Student: The target is a rhodanese-like protein, with this sequence: MDITEIRTPKRSKNHMIPNKIGTEPDLVEVDTTWCSIQPMQVAQGVLTVGELEVHHHQKKDLPVIDVRKPDTTGAVSISGSKYIPYDELVERMDELDENNPTIFFCNGPQCPQSSIAIKNLLSAGYPANKILYYRGGMHDWITLGLPVQGSLQGK

The starting minibinder is: NREKEAFERLLSQASFISEELRQLFREVFEIITSGGKNNRKKIKEAFVKLMDFILEEAESLSEEQRESLFQLFQLVVNIRLLLYRFEYQQ

In silico complex, binder last:
């Protein structure tokens, strides 16, 4: 029975690179089949933010957390982000800065990892107004060419 | 073309932004819709500059004006995401 199976994209080192659309030279396809498409609002009281807010956090040294589980050596993240996998986040809650709003992100709207992380934090009592959800994630960040860290960015 | 017409329409509706920011939006739009080998670096620099300018002007705007400005920025982001291109084939 495959109706209960969440659609999982084939893992690939190049899944972050959009594919061209047929003969349209300036259009690309972004893979949206990763998982279910996440809602615009994950939970009540949790704001959904974009690149502008992430940029603001970077400039002010405010916290940005990457909740992905990296698959191989050379993984890339948003410059200045701290890496805490979504399934370790509650156990590592003392590493979070409760005095400031924190941005949480993963690969993008097709990726459930940040939604799960946020819901787990809320269940553990973390205040919703200290959580910001960057829904666009790595797919949008990389596509816009914005600064990253890791082996690819360091070159 | 249709992306340019939609962009100009929304930009004109943001009547409250400075001429400097308006010109920057136009410059960024041209960079993201152009092609070429080195566009990734230009696009990064253009988006960072645009975001810096937006954040500075937003401090003096009403909440409604900020929402309009951020929606215009989101349109520019969405256009770039649709037109994404890698330049490593040379």
């Amino acid at each position: 029975m495959d109706i209960t199976e969440i659609r999982t994209p084939k893992r690939s080192k190049n899944h972050m690179i959009p594919n061209k659309i047929g003969t349209e030279p300036d259009l690309v396809e972004v893979d949206t089949t990763w998982c279910s498409i996440q809602p615009m609002q994950v939970a009540q009281g949790v704001l959904t933010v974009g690149e502008l807010e992430v940029h603001h956090h970077q400039k002010k040294d405010l916290p940005v957390i990457d909740v992905r589980k990296p698959d191989t050596t050379g993984a890339v993240s948003i410059s200045g982000s701290k890496y805490i996998p979504y399934d370790e986040l509650v156990e590592r809650m003392d590493e979070l800065d409760e005095n400031n709003p924190t941005i949480f992100f993963c690969n993008g709207p097709q990726c459930p990892q940040s939604s799960i992380a946020i819901k787990n934090l809320l269940s553990a009592g973390y205040p919703a107004n200290k959580i910001l959800y960057y829904r666009g994630g790595m797919h949008d960040w990389i596509t816009l060419g914005l600064p990253v860290q890791g082996s690819l960015q360091g070159k | 073309n249709r992306e340019k017409e939609a962009f100009e329409r929304l930009l004109s509706q943001a009547s409250f932004i400075s001429e400097e920011l308006r010109q920057l939006f136009r410059e960024v739009f041209e960079i993201i819709t152009s092609g070429g080998k080195n566009n990734r670096k230009k696009i990064k620099e253009a988006f960072v500059k645009l975001m810096d300018f937006i954040l500075e002007e937003a401090e003096s705007l009403s909440e409604e004006q900020r929402e309009s400005l951020f929606q215009l920025f989101q349109l520019v982001v969405n256009i770039r995401l649709l037109l994404y291109r890698f330049e490593y084939q040379q």

Tutor: All structures here are computed rather than measured, as is every verdict on whether a swap strengthens, weakens or maintains binding.

Student: What does D52E do?

Tutor: It comes out behind the starting design in the prediction. Asp52, in the binder's third helix, hydrogen-bonds to target His55 and forms a salt bridge with target Lys59. Glutamate keeps both, but the pose shifts. No contact is lost, so perhaps the longer side chain simply fits less comfortably.

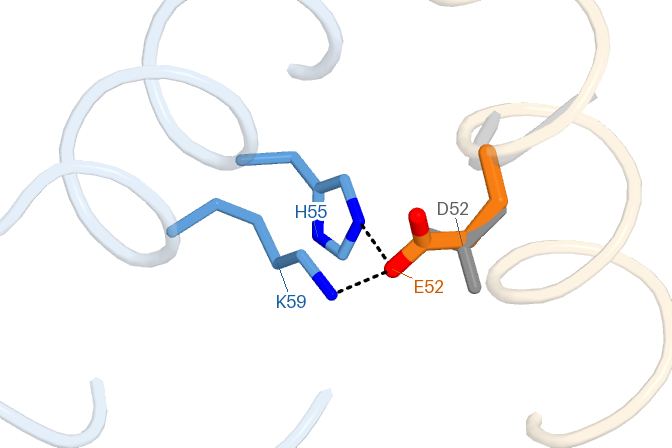
D52E beside target His55 and Lys59, with the old side chain gray, the new one orange and target residues blue. Each close-up shows one of several predicted models, with close polar atoms joined by dashes; the description keeps to bonds found in a majority of the models.

Student: And D52H?

Tutor: That is predicted to be deleterious. Histidine hydrogen-bonds to target Lys59, but the salt bridge and the bond to His55 disappear. Taken together, the two variants suggest that both the charge and the short reach of aspartate matter. The starting design remains the running best.

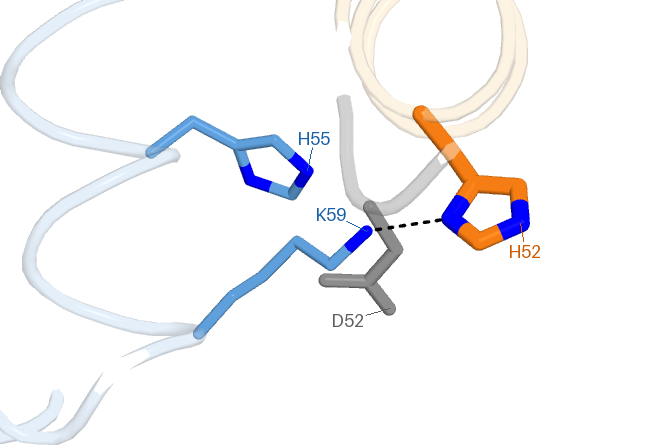
D52H with target His55 and Lys59.

Student: How does K44R fare?

Tutor: It comes out ahead in the prediction and becomes the running best. Lys44, in the third helix, lies against Gly145 and Pro147 in a target loop. Arginine keeps the positive charge but, in a shifted pose, touches only Gly145. Its broad, flat tip may suit the loop, though the contacts don't explain the gain.

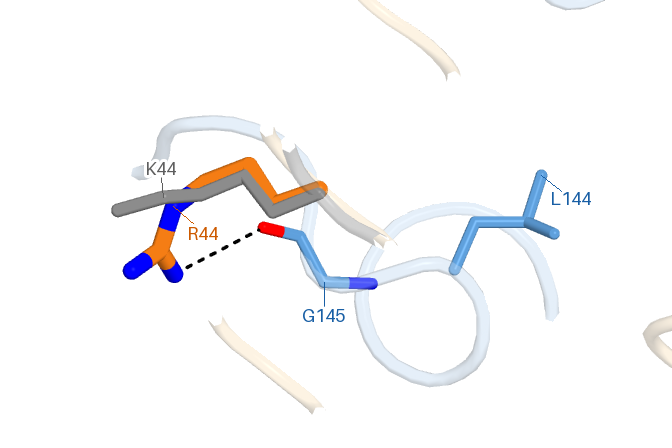
K44R near target Leu144 and Gly145.

Student: What about Q71N+L75Y?

Tutor: The pair is predicted to be neutral and is not kept. Both positions lie in the binder's fourth helix, and neither has a lasting contact with the target before or after. The pose moves, and binder Arg44 now also reaches target Leu146 and Pro147, with no net benefit.

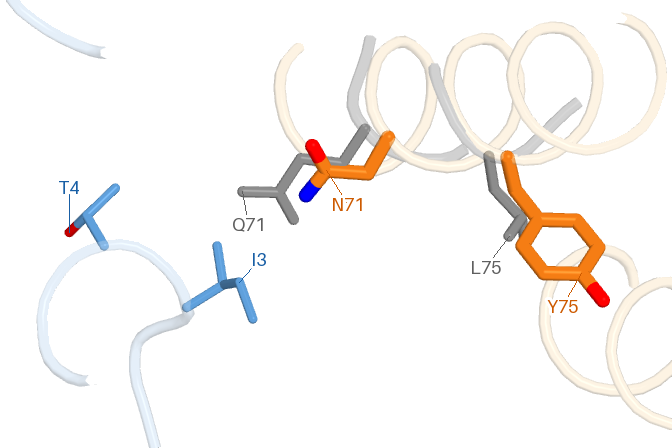
Q71N+L75Y, shown with target Ile3 and Thr4.

Student: What happens with R40Y+I43M?

Tutor: This variant is predicted to be beneficial, and both swaps join the running best. In the third helix, Arg40 hydrogen-bonds to the backbone of target Ile142, whereas tyrosine rests against Gly145. Ile43 only grazes target Leu144, while the longer methionine packs against it. As the pose shifts, binder Arg44 gains Leu146 and Pro147, and binder Arg80 bonds to the backbone of Thr143. Better coverage of this largely nonpolar patch plausibly outweighs the lost hydrogen bond, but neither swap can take the credit alone.

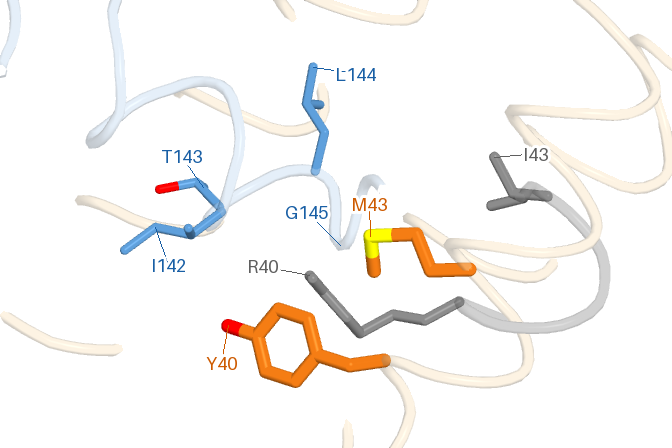
R40Y+I43M with target Ile142, Thr143, Leu144 and Gly145.

Student: And R44H on that background?

Tutor: The prediction puts it behind the running best. Arg44 spans target Gly145, Leu146 and Pro147. Histidine keeps Pro147 and hydrogen-bonds to the Gly145 backbone, but loses Leu146. The new bond apparently cannot make up for a shorter, mostly uncharged side chain.

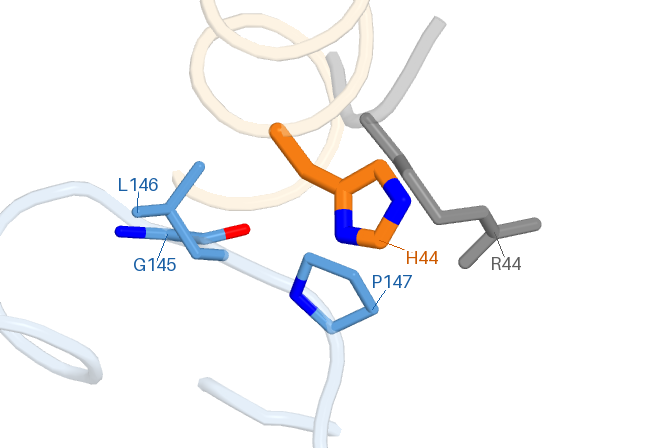
R44H with target Gly145, Leu146 and Pro147.

Student: How does F53L+Y88Q do?

Tutor: It comes out ahead in the prediction, so both swaps are carried forward. Position 53 is in the third helix and position 88 in the fourth, and neither engages the target consistently, with the old side chain or the new. The pose shifts, but the contacts leave the improvement unexplained.

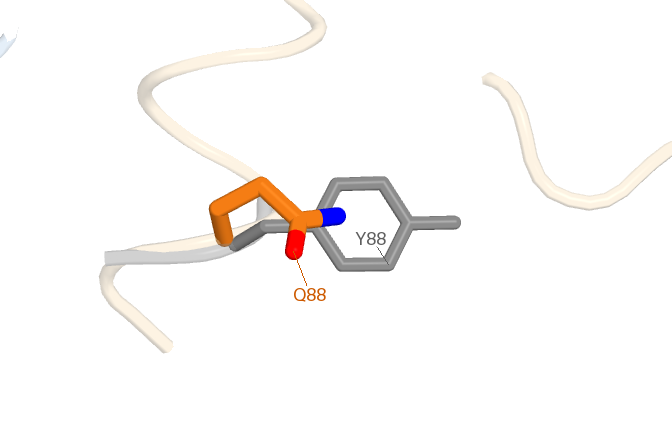
Y88Q, with no target residue close enough to be drawn.

Student: What about L10Q+Y84H?

Tutor: The prediction has it about level, and the running best stands. Position 10, in the first helix, makes no regular target contact either way. Tyr84, in the fourth, lies against target His139 and Thr143, and the smaller histidine keeps only Thr143. Binder Leu81 also loses target Leu144. This edge of the interface seems to tolerate some trimming.

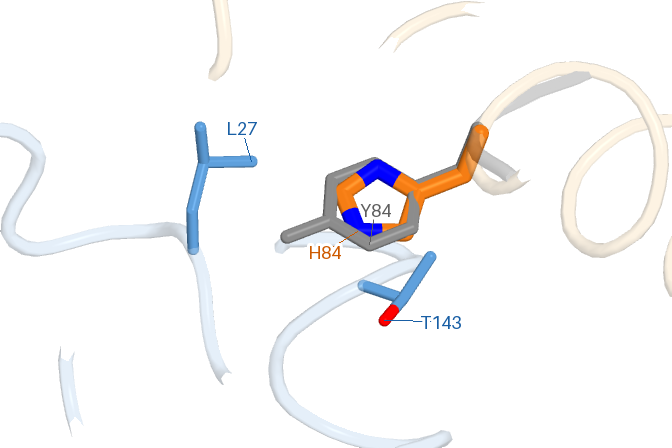
Y84H with target Leu27 and Thr143.

Student: What does V48I+L81K give?

Tutor: It is predicted to be deleterious. Binder position 48 touches target Pro147 as either valine or isoleucine. The larger change is at Leu81, which sits against target Asp140, Thr143 and Leu144. Lysine forms salt bridges with target Glu51 and Asp140 but gives up Thr143 and Leu144. A charge must shed water to enter an interface, so the bridges may not repay the lost packing, although V48I could also contribute.

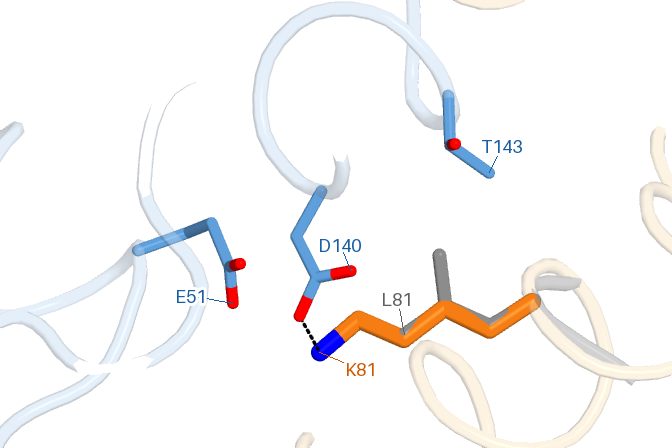
L81K with target Glu51, Asp140 and Thr143.

Student: And R44N+L82V?

Tutor: That falls far behind in the prediction. Asparagine hydrogen-bonds to the backbone of target Gly145, as histidine does, but reaches neither Leu146 nor Pro147. This again suggests that a backbone bond is a poor substitute for arginine. Binder position 82 has no stable target contact, but valine is less suited to a helix than leucine and may share the blame.

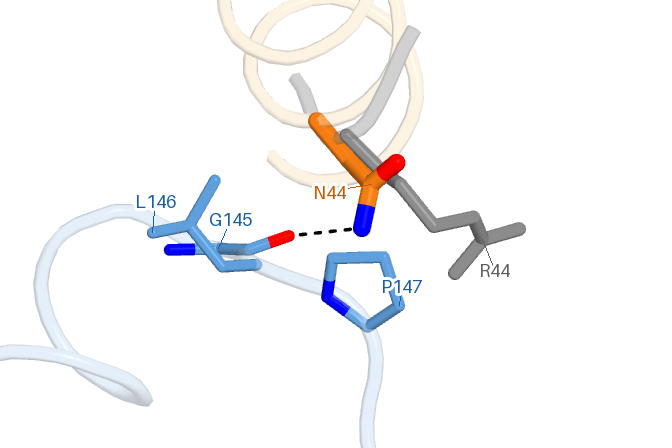
R44N with target Gly145, Leu146 and Pro147.

Student: How does R80E+F86S fare?

Tutor: It is predicted to be strongly deleterious. Arg80, in the fourth helix, hydrogen-bonds to the backbone of target Thr143 and leans on Leu144. Glutamate keeps only the Leu144 contact, and binder Arg44 loses Leu146 as the pose moves. Thr143 lies near the end of a target helix, where exposed carbonyls generally welcome a positive donor and repel an acid. Position 86 makes no persistent target contact, though F86S could affect the binder's fold.

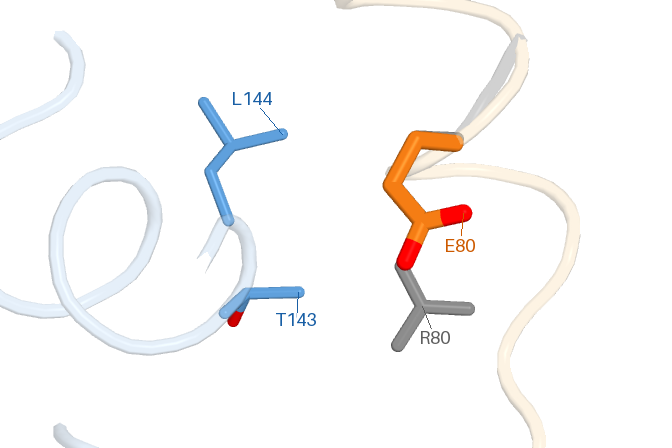
R80E with target Thr143 and Leu144.

Student: What about F47M+R80T?

Tutor: This variant comes out far behind in the prediction. Binder Phe47 covers target Leu144 and Leu146, while methionine retains only Leu146. Threonine at 80 still touches Leu144 but loses the bond to Thr143. Both variants that replace Arg80 lose that bond and fare badly, which suggests it matters, though each includes a second swap.

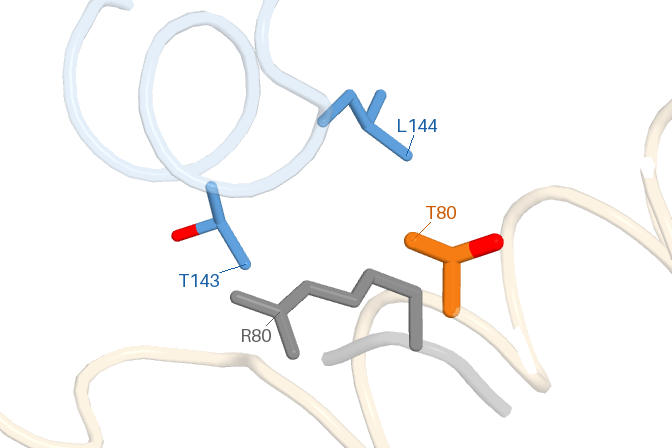
R80T with target Thr143 and Leu144.

Student: And R44I+M51D?

Tutor: The pair is predicted to be heavily deleterious. No reliable binding pose emerges, so the new contacts are unknown. In the running best, Met51 nestles among target Glu51, Leu52, His55 and Leu146. Aspartate would put a negative charge beside two leucines and another acid, a likely source of trouble. Arg44, with its hold on the loop, is removed too, so the effects cannot be separated.

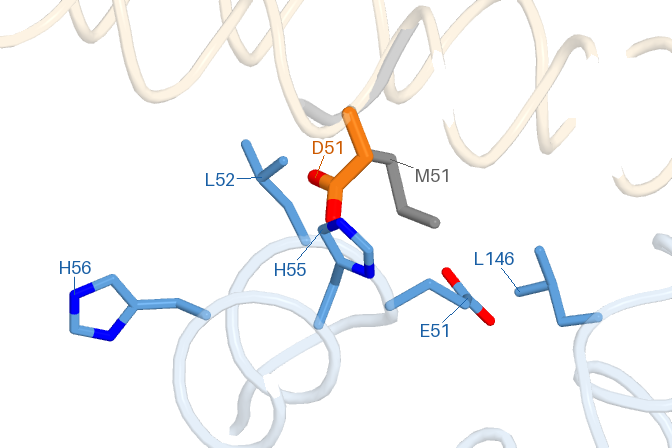
M51D laid onto the earlier design's pose, with target Glu51, Leu52, His55, His56 and Leu146.

Student: What does Q89N do?

Tutor: It is predicted to be neutral and is not adopted. Gln89, at the binder's tail, just brushes target Asn14, and the shorter asparagine loses that touch. So marginal a contact probably contributes little.

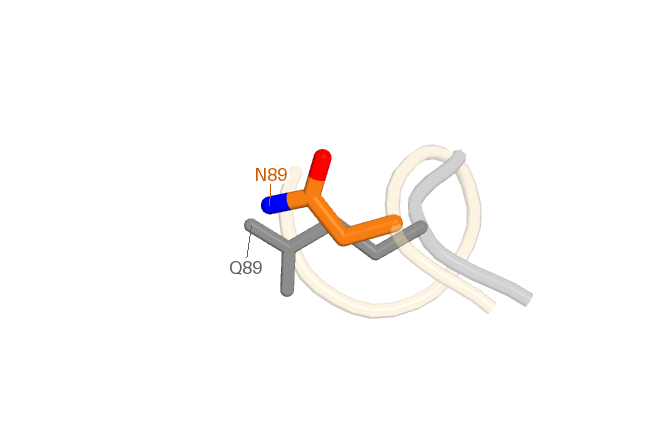
Q89N, with no target residue near enough to be drawn.

Student: How about M43V+F47M?

Tutor: The prediction places it far behind. Binder Met43 and Phe47 both press against target Leu144, and Phe47 also covers Leu146. Valine and methionine only skim those leucines, and binder Tyr40 loses target Gly145. Both replacements are hydrophobic, so the likely problem is too little reach and bulk, though their separate shares are unknown.

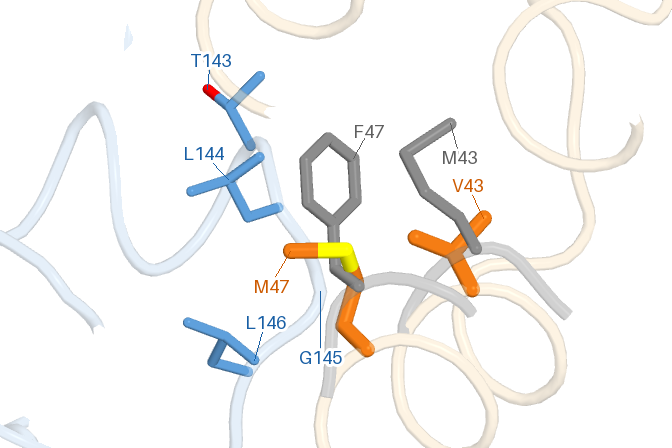
M43V+F47M with target Thr143, Leu144, Gly145 and Leu146.

Student: Which design is best overall?

Tutor: The one carrying R40Y+I43M+K44R+F53L+Y88Q. It comes out far ahead of the start in the prediction, and its interface is modelled with confidence. Its sequence is: NREKEAFERLLSQASFISEELRQLFREVFEIITSGGKNNYKKMREAFVKLMDLILEEAESLSEEQRESLFQLFQLVVNIRLLLYRFEQQQ

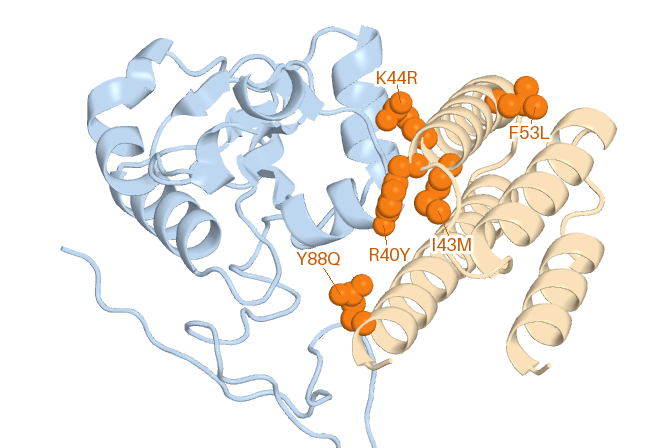
The whole final complex, with the target pale blue, the binder pale orange and side chains that differ from the start as orange spheres.

Student: What does this target want from a binder?

Tutor: The predictions favor generous nonpolar coverage of two neighboring patches, supplied by the binder's third and fourth helices. Around target Leu144 and Leu146, they favor long or bulky side chains such as Met43, Phe47 and Leu81, with Tyr40 against Thr143 and Gly145. Binder Met51 links this patch to target Leu52, which is surrounded by binder Ile54, Leu55, Phe70 and Phe73. Those four are never swapped, so their role is inferred from the structure alone.

Among polar residues, the predictions favor a short acid at binder position 52, facing target His55 and Lys59. They also favor arginine at 44, along the loop from Gly145 to Pro147, and probably at 80, bonding to the Thr143 backbone. Positions 84 and 89 look more forgiving.

They argue against shrinking the side chains over Leu144, replacing either arginine, or putting a charge at 51 or 81, although much of that evidence comes from paired swaps. On this surface, a new hydrogen bond or salt bridge tends not to help predicted binding when it costs packing.